User: Which surface does this nanobody cover on its target, a Bacillota large polyvalent protein associated domain-containing protein?

Target: MTFEQVFKIFEDYMEQDKDLEVVKTKKGYLRIIWYDNLPYCEDGYLCQTPEELFDRLLEDCQSFHENRLTKGCRELTPEDTKKAEELCRPYLEKWKEAKRK

Starting nanobody: QVQLVESGGGVVQAGGSLRLSCAASGSTRGIATMAWYRQAPGNVRRLVAAIRSSRGIANYEDSVRGRFTISRDNAENTVSLQMNSLKPEDTAIYYCNVRKLAGLDDDDNDSWGQGTQVTVSS

Predicted starting complex, target first:
Amino acid sequence: MTFEQVFKIFEDYMEQDKDLEVVKTKKGYLRIIWYDNLPYCEDGYLCQTPEELFDRLLEDCQSFHENRLTKGCRELTPEDTKKAEELCRPYLEKWKEAKRK
Amino acid sequence: QVQLVESGGGVVQAGGSLRLSCAASGSTRGIATMAWYRQAPGNVRRLVAAIRSSRGIANYEDSVRGRFTISRDNAENTVSLQMNSLKPEDTAIYYCNVRKLAGLDDDDNDSWGQGTQVTVSS
């Protein structure tokens, strides 16, 4: 698997999530989640392999959808989590298909 | 495999506070959720609180909301549970849990700690 393949898998998600940024560095790809309207972000997460980046972006995608389903304010339920997983399943399927090749 | 080590349990008076800590080690890549469960004598293990690695999205059992706070340190792969305004009904063995992303190649997605006893006396 290559980093380019991971970017292609998550292209749609990455366009939707305005707080997500992935920056190429000498050490790999640094994943950042910006706080809305603030010059601060979550601690950066350095991904040194395509597998690490895939795992990180899949989690970011699931939490992105969970946050949208709850509108950022109501309590998260098991049903919300299940819906978020279903919305992210196409990315996991694309990953599994790409690994077979 | 993820290895989990809990600490911070003990005996405390009602109204008091405790802070549980759990450190994850081993194969920690892909951990999506860290959580605390508890089991009182004669009961099933139940979720107390969970937190996502991304955006810090947390959820709580109704009976602890407002009293307990879950937090996570991604750099140290550590989850903590700050327990305030403790009640005798909070007495239980508290278990740390980690869950990796669903549907990855590794079907064993859950790992559990050995548990730490919390006892709240009236």
């Amino acid at each position: 698997m290559t980093f380019e393949q991971v970017f292609k898998i998550f292209e749609d998600y990455m366009e939707q999530d305005k707080d997500l940024e992935v920056v190429k560095t000498k050490k790999g790809y640094l994943r950042i989640i910006w706080y809305d309207n603030l010059p601060y972000c979550e601690d950066g997460y350095l991904c040194q392999t395509p597998e690490e980046l895939f795992d990180r972006l899949l989690e970011d995608c699931q939490s992105f959808h969970e946050n949208r389903l709850t509108k950022g304010c109501r309590e998260l339920t098991p049903e919300d989590t299940k819906k978020a997983e279903e919305l992210c399943r196409p990315y996991l399927e694309k990953w599994k298909e790409a690994k077979r090749k | 495999q993820v290895q989990l080590v809990e600490s911070g349990g003990g005996v405390v008076q009602a109204g008091g506070s405790l802070r549980l800590s759990c450190a994850a080690s081993g194969s920690t890549r892909g951990i999506a959720t860290m959580a605390w469960y508890r089991q009182a004598p004669g009961n099933v293990r139940r979720l107390v609180a969970a937190i996502r690695s991304s955006r810090g999205i947390a959820n709580y059992e109704d009976s602890v909301r407002g009293r307990f706070t879950i937090s996570r340190d991604n750099a140290e792969n550590t989850v903590s549970l700050q327990m305030n305004s403790l009640k005798p009904e909070d007495t239980a063995i508290y278990y740390c849990n980690v869950r990796k992303l669903a549907g990855l190649d590794d079907d064993d997605n859950d790992s559990w700690g050995q548990g730490t006893q919390v006892t709240v006396s009236s």

Model: It covers a largely helical, acidic face around target E59, D60, S63 and E66, mainly through CDR2. Numbering runs sequentially along each chain. All structures and binding changes here come from computer prediction, with no laboratory measurement. Each step is compared with the parent, the best design so far.

User: What does S54H in CDR2 do?

Model: Predicted binding is reduced. The serine hydrogen-bonds to target R31, D60 and S63, and histidine may be too bulky there. The mutant has no reliable modelled placement.

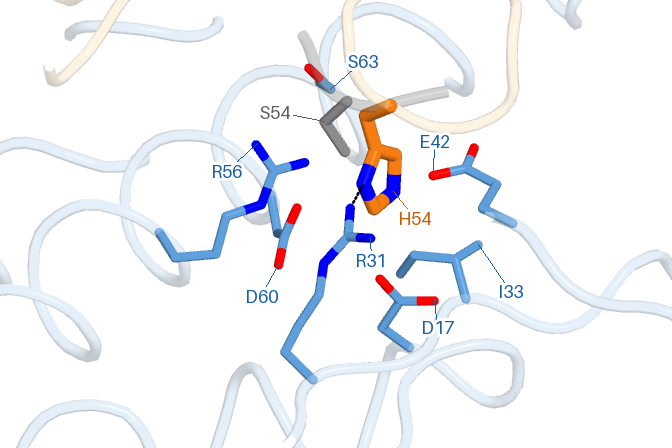
S54H near target R31, D60 and S63, with the old side chain gray, the new one orange and target residues blue. Here and below, any dashes link polar atoms that lie close in one sampled model; the text follows the consensus of the predictions, so the two can differ.

User: And S54G?

Model: It is predicted to impair binding, again leaving the placement uncertain. Glycine cannot crowd the site, so the lost hydroxyl or added flexibility probably matters.

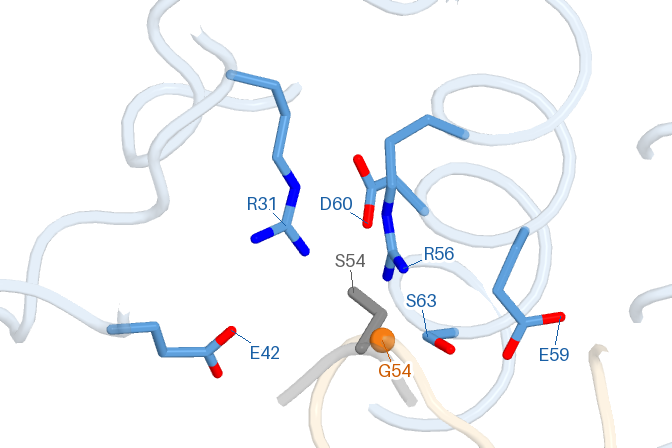
S54G near target R31, D60 and S63.

User: What about I57R, also in CDR2?

Model: Predicted binding is greatly improved. Isoleucine only rests against target S63. Arginine hydrogen-bonds to target N67, T70 and the R74 backbone and lies against L76, suggesting that this spot rewards polar groups. Binder R52 also gains a hydrogen bond to target Q62. This becomes the parent.

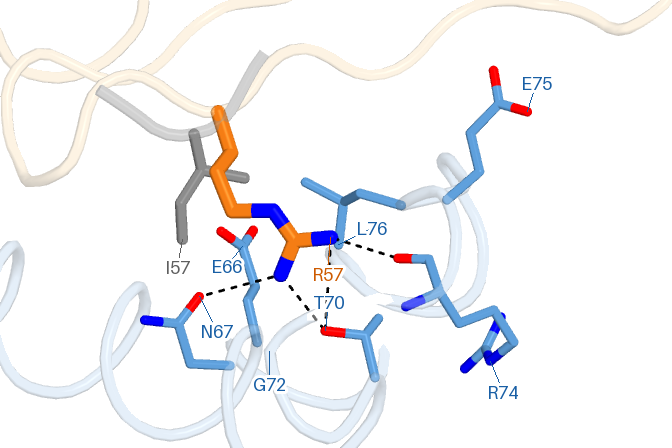
I57R near target N67, T70, R74 and L76.

User: How does R57T compare?

Model: It is predicted to be damaging. Threonine hydrogen-bonds to target E66 but seems too short to retain arginine's partners. Binder S54 also loses a hydrogen bond to target S63. Arginine stays.

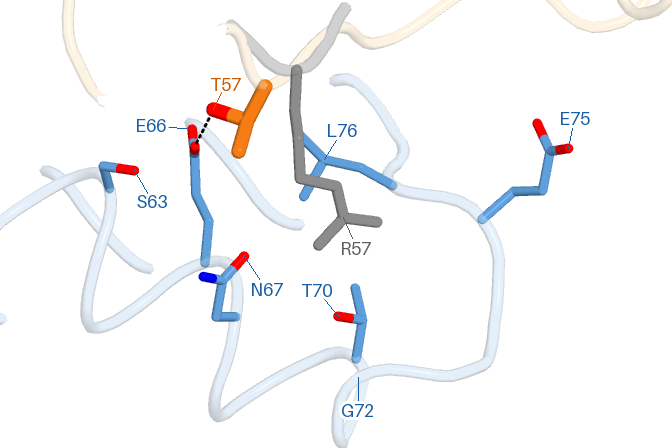
R57T near target E66, N67 and T70.

User: What happens with the neighbouring A58M?

Model: Predicted binding is essentially unchanged. Alanine only grazes target L76, and methionine makes no lasting contact. Bonds elsewhere rearrange without apparent net benefit, so the parent stands.

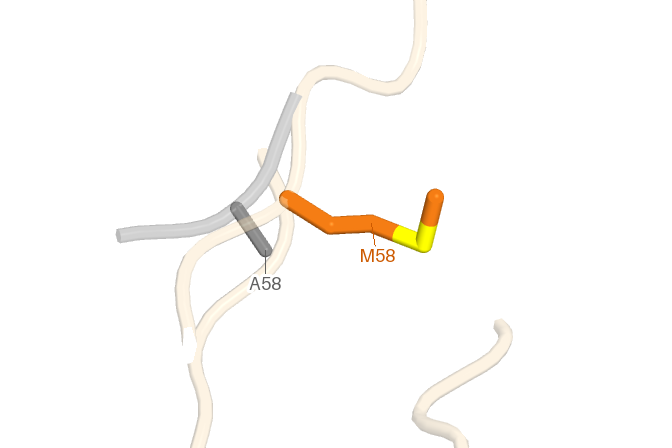
A58M, with no target residue close enough to draw.

User: And R57G?

Model: It is predicted to impair binding severely, with no dependable arrangement of the complex. Glycine removes the side chain that reaches target N67, T70 and R74, and may loosen the loop.

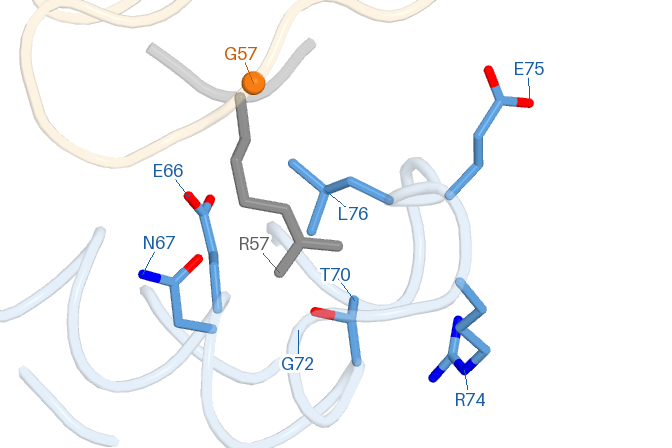
R57G near target N67, T70 and R74.

User: What about R57N together with A102G in CDR3?

Model: The pair is predicted to be advantageous. Asparagine trades arginine's contacts for hydrogen bonds to target E66, N67 and the S63 backbone. Its amide both donates and accepts hydrogen bonds, which may suit this helix. Binder position 102 stays marginal, brushing target D55 instead of L92. Neither mutation can be credited alone, and both enter the parent.

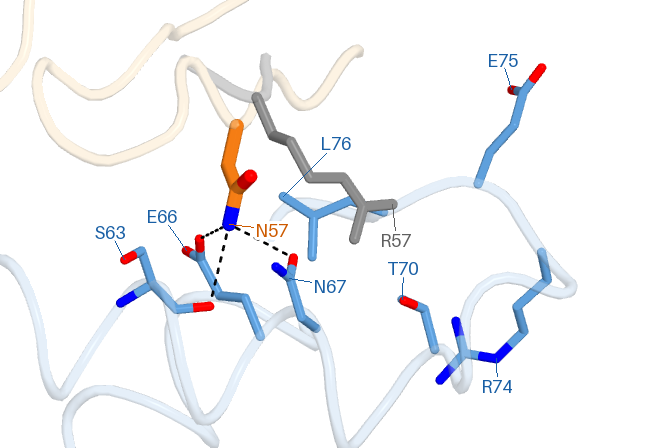
R57N near target S63, E66 and N67.

User: What does R55K in CDR2 do?

Model: Predicted binding is sharply reduced. Arginine forms a salt bridge with target D17, hydrogen-bonds to S63 and the D60 backbone, and packs against I33, S63 and F64. Lysine keeps only the I33 contact and a backbone bond to target E42. Charge alone seems insufficient without arginine's flat, hydrogen-bonding guanidinium group.

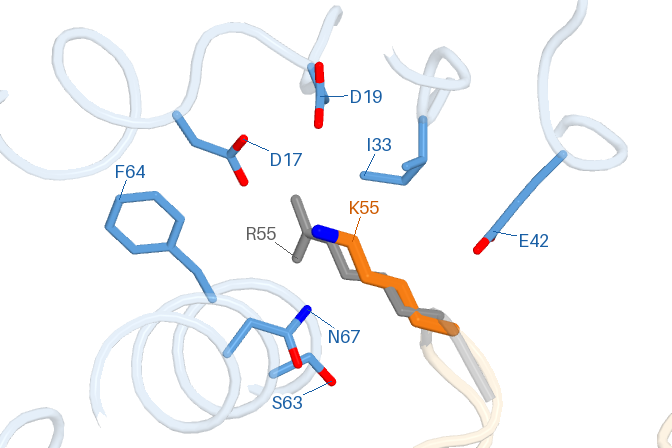
R55K near target D17, I33, S63 and F64.

User: And K100L in CDR3?

Model: It is predicted to improve binding and joins the parent. Neither residue touches the target consistently. Binder R29 loses bonds to target L46 and E52, while binder D105 approaches the like-charged target E85. These contacts do not explain the gain, though a change in loop shape might.

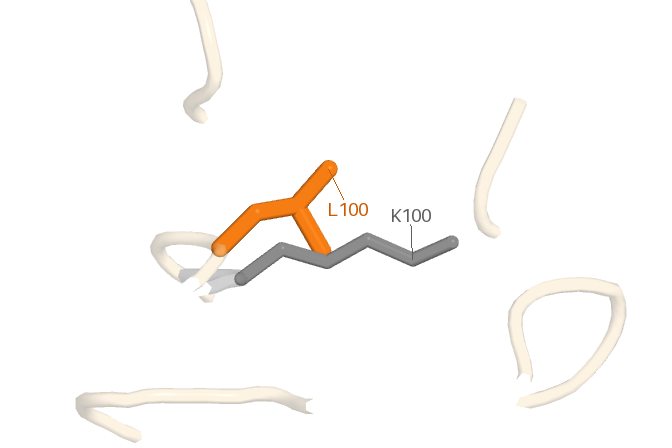
K100L, with no target residue close enough to draw.

User: How does S53A in CDR2 fare?

Model: It is predicted to be tolerated, with binding about level. The hydroxyl's bonds to target R56 and E59 disappear, but the backbone bond to E59 remains, and CDR3 gains contacts with target R56 and E85. The hydroxyl looks dispensable, though the parent keeps serine.

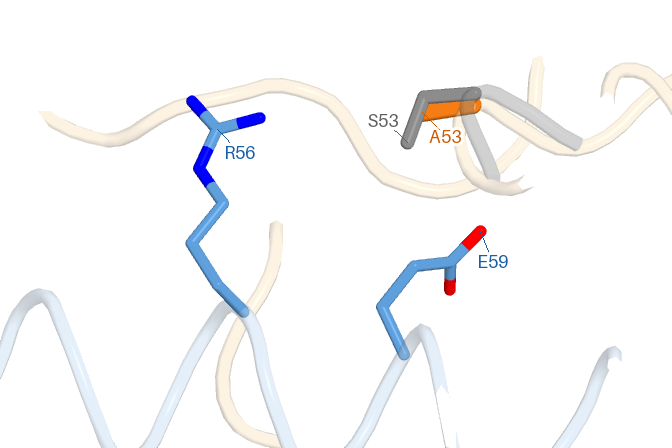
S53A near target R56 and E59.

User: What about S54V?

Model: Predicted binding is reduced. Valine packs against target I33 and E59 but loses serine's hydrogen bonds to D60, S63 and E59. Taken with histidine and glycine, this suggests the site needs a side chain both small and polar.

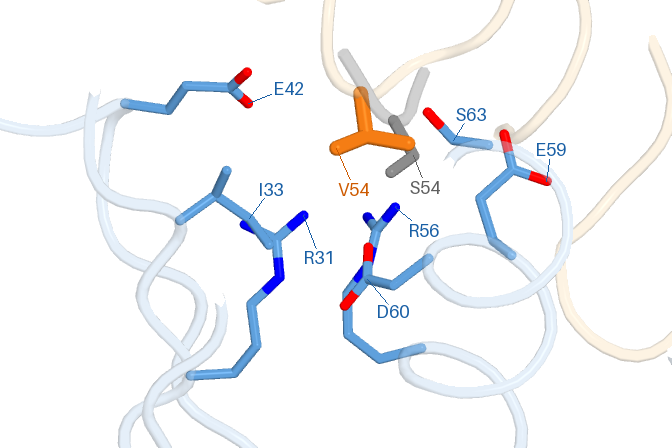
S54V near target I33, E59, D60 and S63.

User: And N57G?

Model: It is predicted to be highly damaging. The hydrogen bonds to target S63, E66 and N67 vanish, leaving a faint touch on L76. Since binder G102 is still present, this supports a role for the asparagine itself.

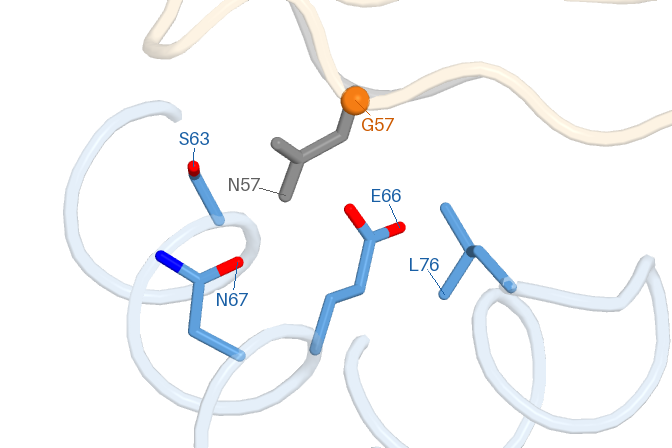
N57G near target S63, E66, N67 and L76.

User: What happens with R55G?

Model: Predicted binding is greatly reduced, and the nanobody has no trustworthy placement. Glycine offers neither the salt bridge to target D17 nor packing against I33 and F64, consistent with arginine acting as an anchor.

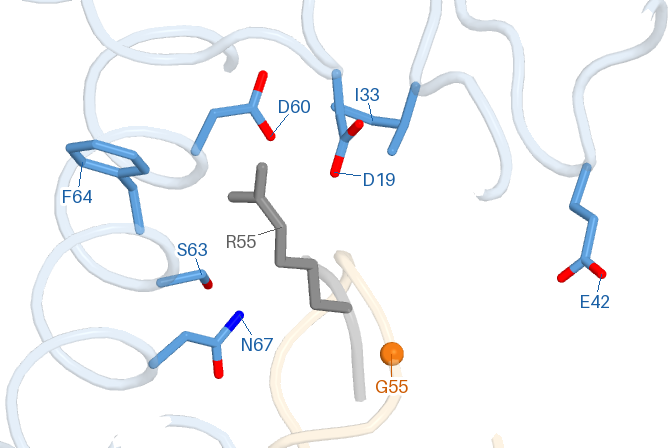
R55G near target I33, D60 and F64.

User: What about S53R with N59D, both in CDR2?

Model: Together they are predicted to impair binding strongly. Arginine gains a salt bridge to target D43 and packs against Y45, but replaces serine's hydrogen bond to R56 with a close approach of like charges. Aspartate retains asparagine's contacts with target L76, T77, P78 and T81, while adding negative charge near an acidic face. Binder R52 also loses its salt bridge to target E59. Either mutation could be responsible.

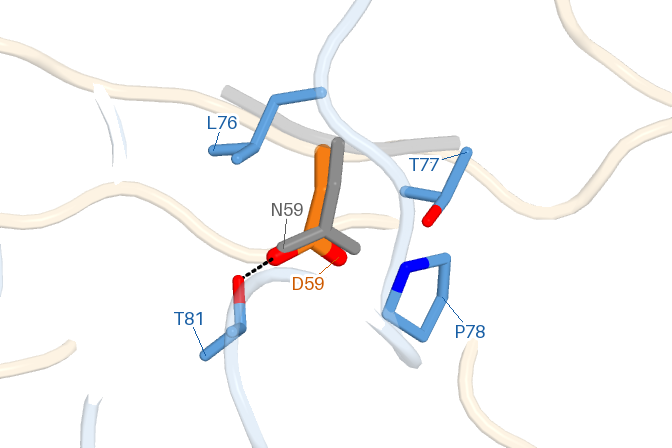
N59D near target L76, T77, P78 and T81.

User: And R52S in CDR2?

Model: Predicted binding is heavily reduced, with no convincing model of the complex. Arginine forms salt bridges with target E59, E66 and E85 and hydrogen-bonds to Q62. Serine presumably lacks the charge and reach to engage that acidic cluster.

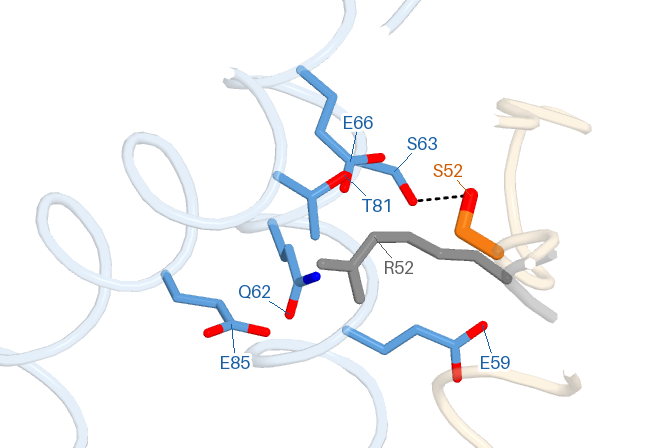
R52S near target E59, Q62, E66 and E85.

User: What does A32D in CDR1 do?

Model: It is predicted to be very damaging. Alanine scarcely meets target E59, whereas aspartate presses a negative charge against it, making repulsion a likely cause. Binder R52 also loses its salt bridge to target E85.

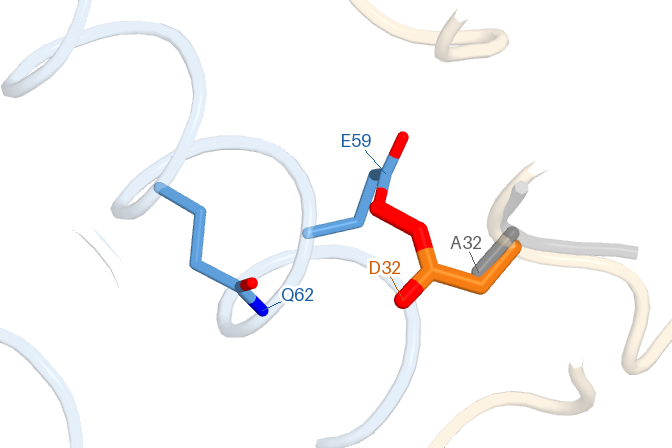
A32D near target E59 and Q62.

User: Which design is best overall?

Model: The one carrying I57N, K100L and A102G. Its predicted binding is greatly improved over the start, and its interface is modelled with confidence.

Its sequence: QVQLVESGGGVVQAGGSLRLSCAASGSTRGIATMAWYRQAPGNVRRLVAAIRSSRGNANYEDSVRGRFTISRDNAENTVSLQMNSLKPEDTAIYYCNVRLLGGLDDDDNDSWGQGTQVTVSS

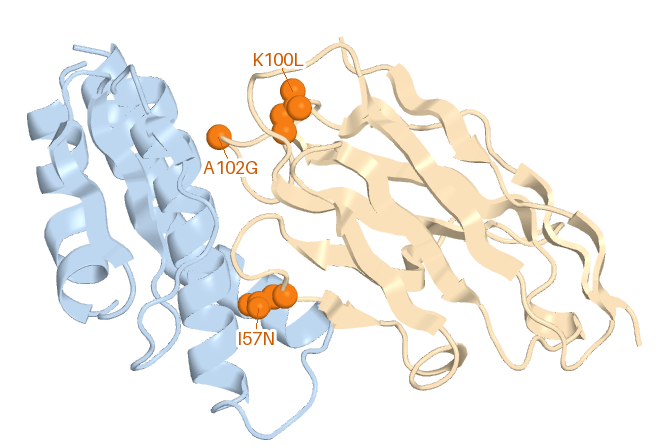
The final complex, with the target pale blue, the binder pale orange and side chains that differ from the start as orange spheres.

User: What does this target want from a binder?

Model: The predictions favor a CDR2 with arginine at 52 facing target E59, E66 and E85, and arginine at 55 linking target D17 to I33 and F64. Between them, they favor serine at 54 for target D60 and S63. Position 57 does well with a polar side chain that reaches target N67: arginine, or asparagine alongside G102.

In CDR3, leucine is favored over lysine at 100, for unclear reasons. Binder L101 and L104 pack against the target's helices, and R99 pairs with target E85, though no step tests those roles. Alanine at binder 53 and methionine at 58 appear neutral.

The predictions argue against glycine at binder 54, 55 or 57, histidine or valine at 54, lysine at 55, serine at 52, threonine in place of arginine at 57, the S53R and N59D pair, and an acidic side chain at 32 beside target E59.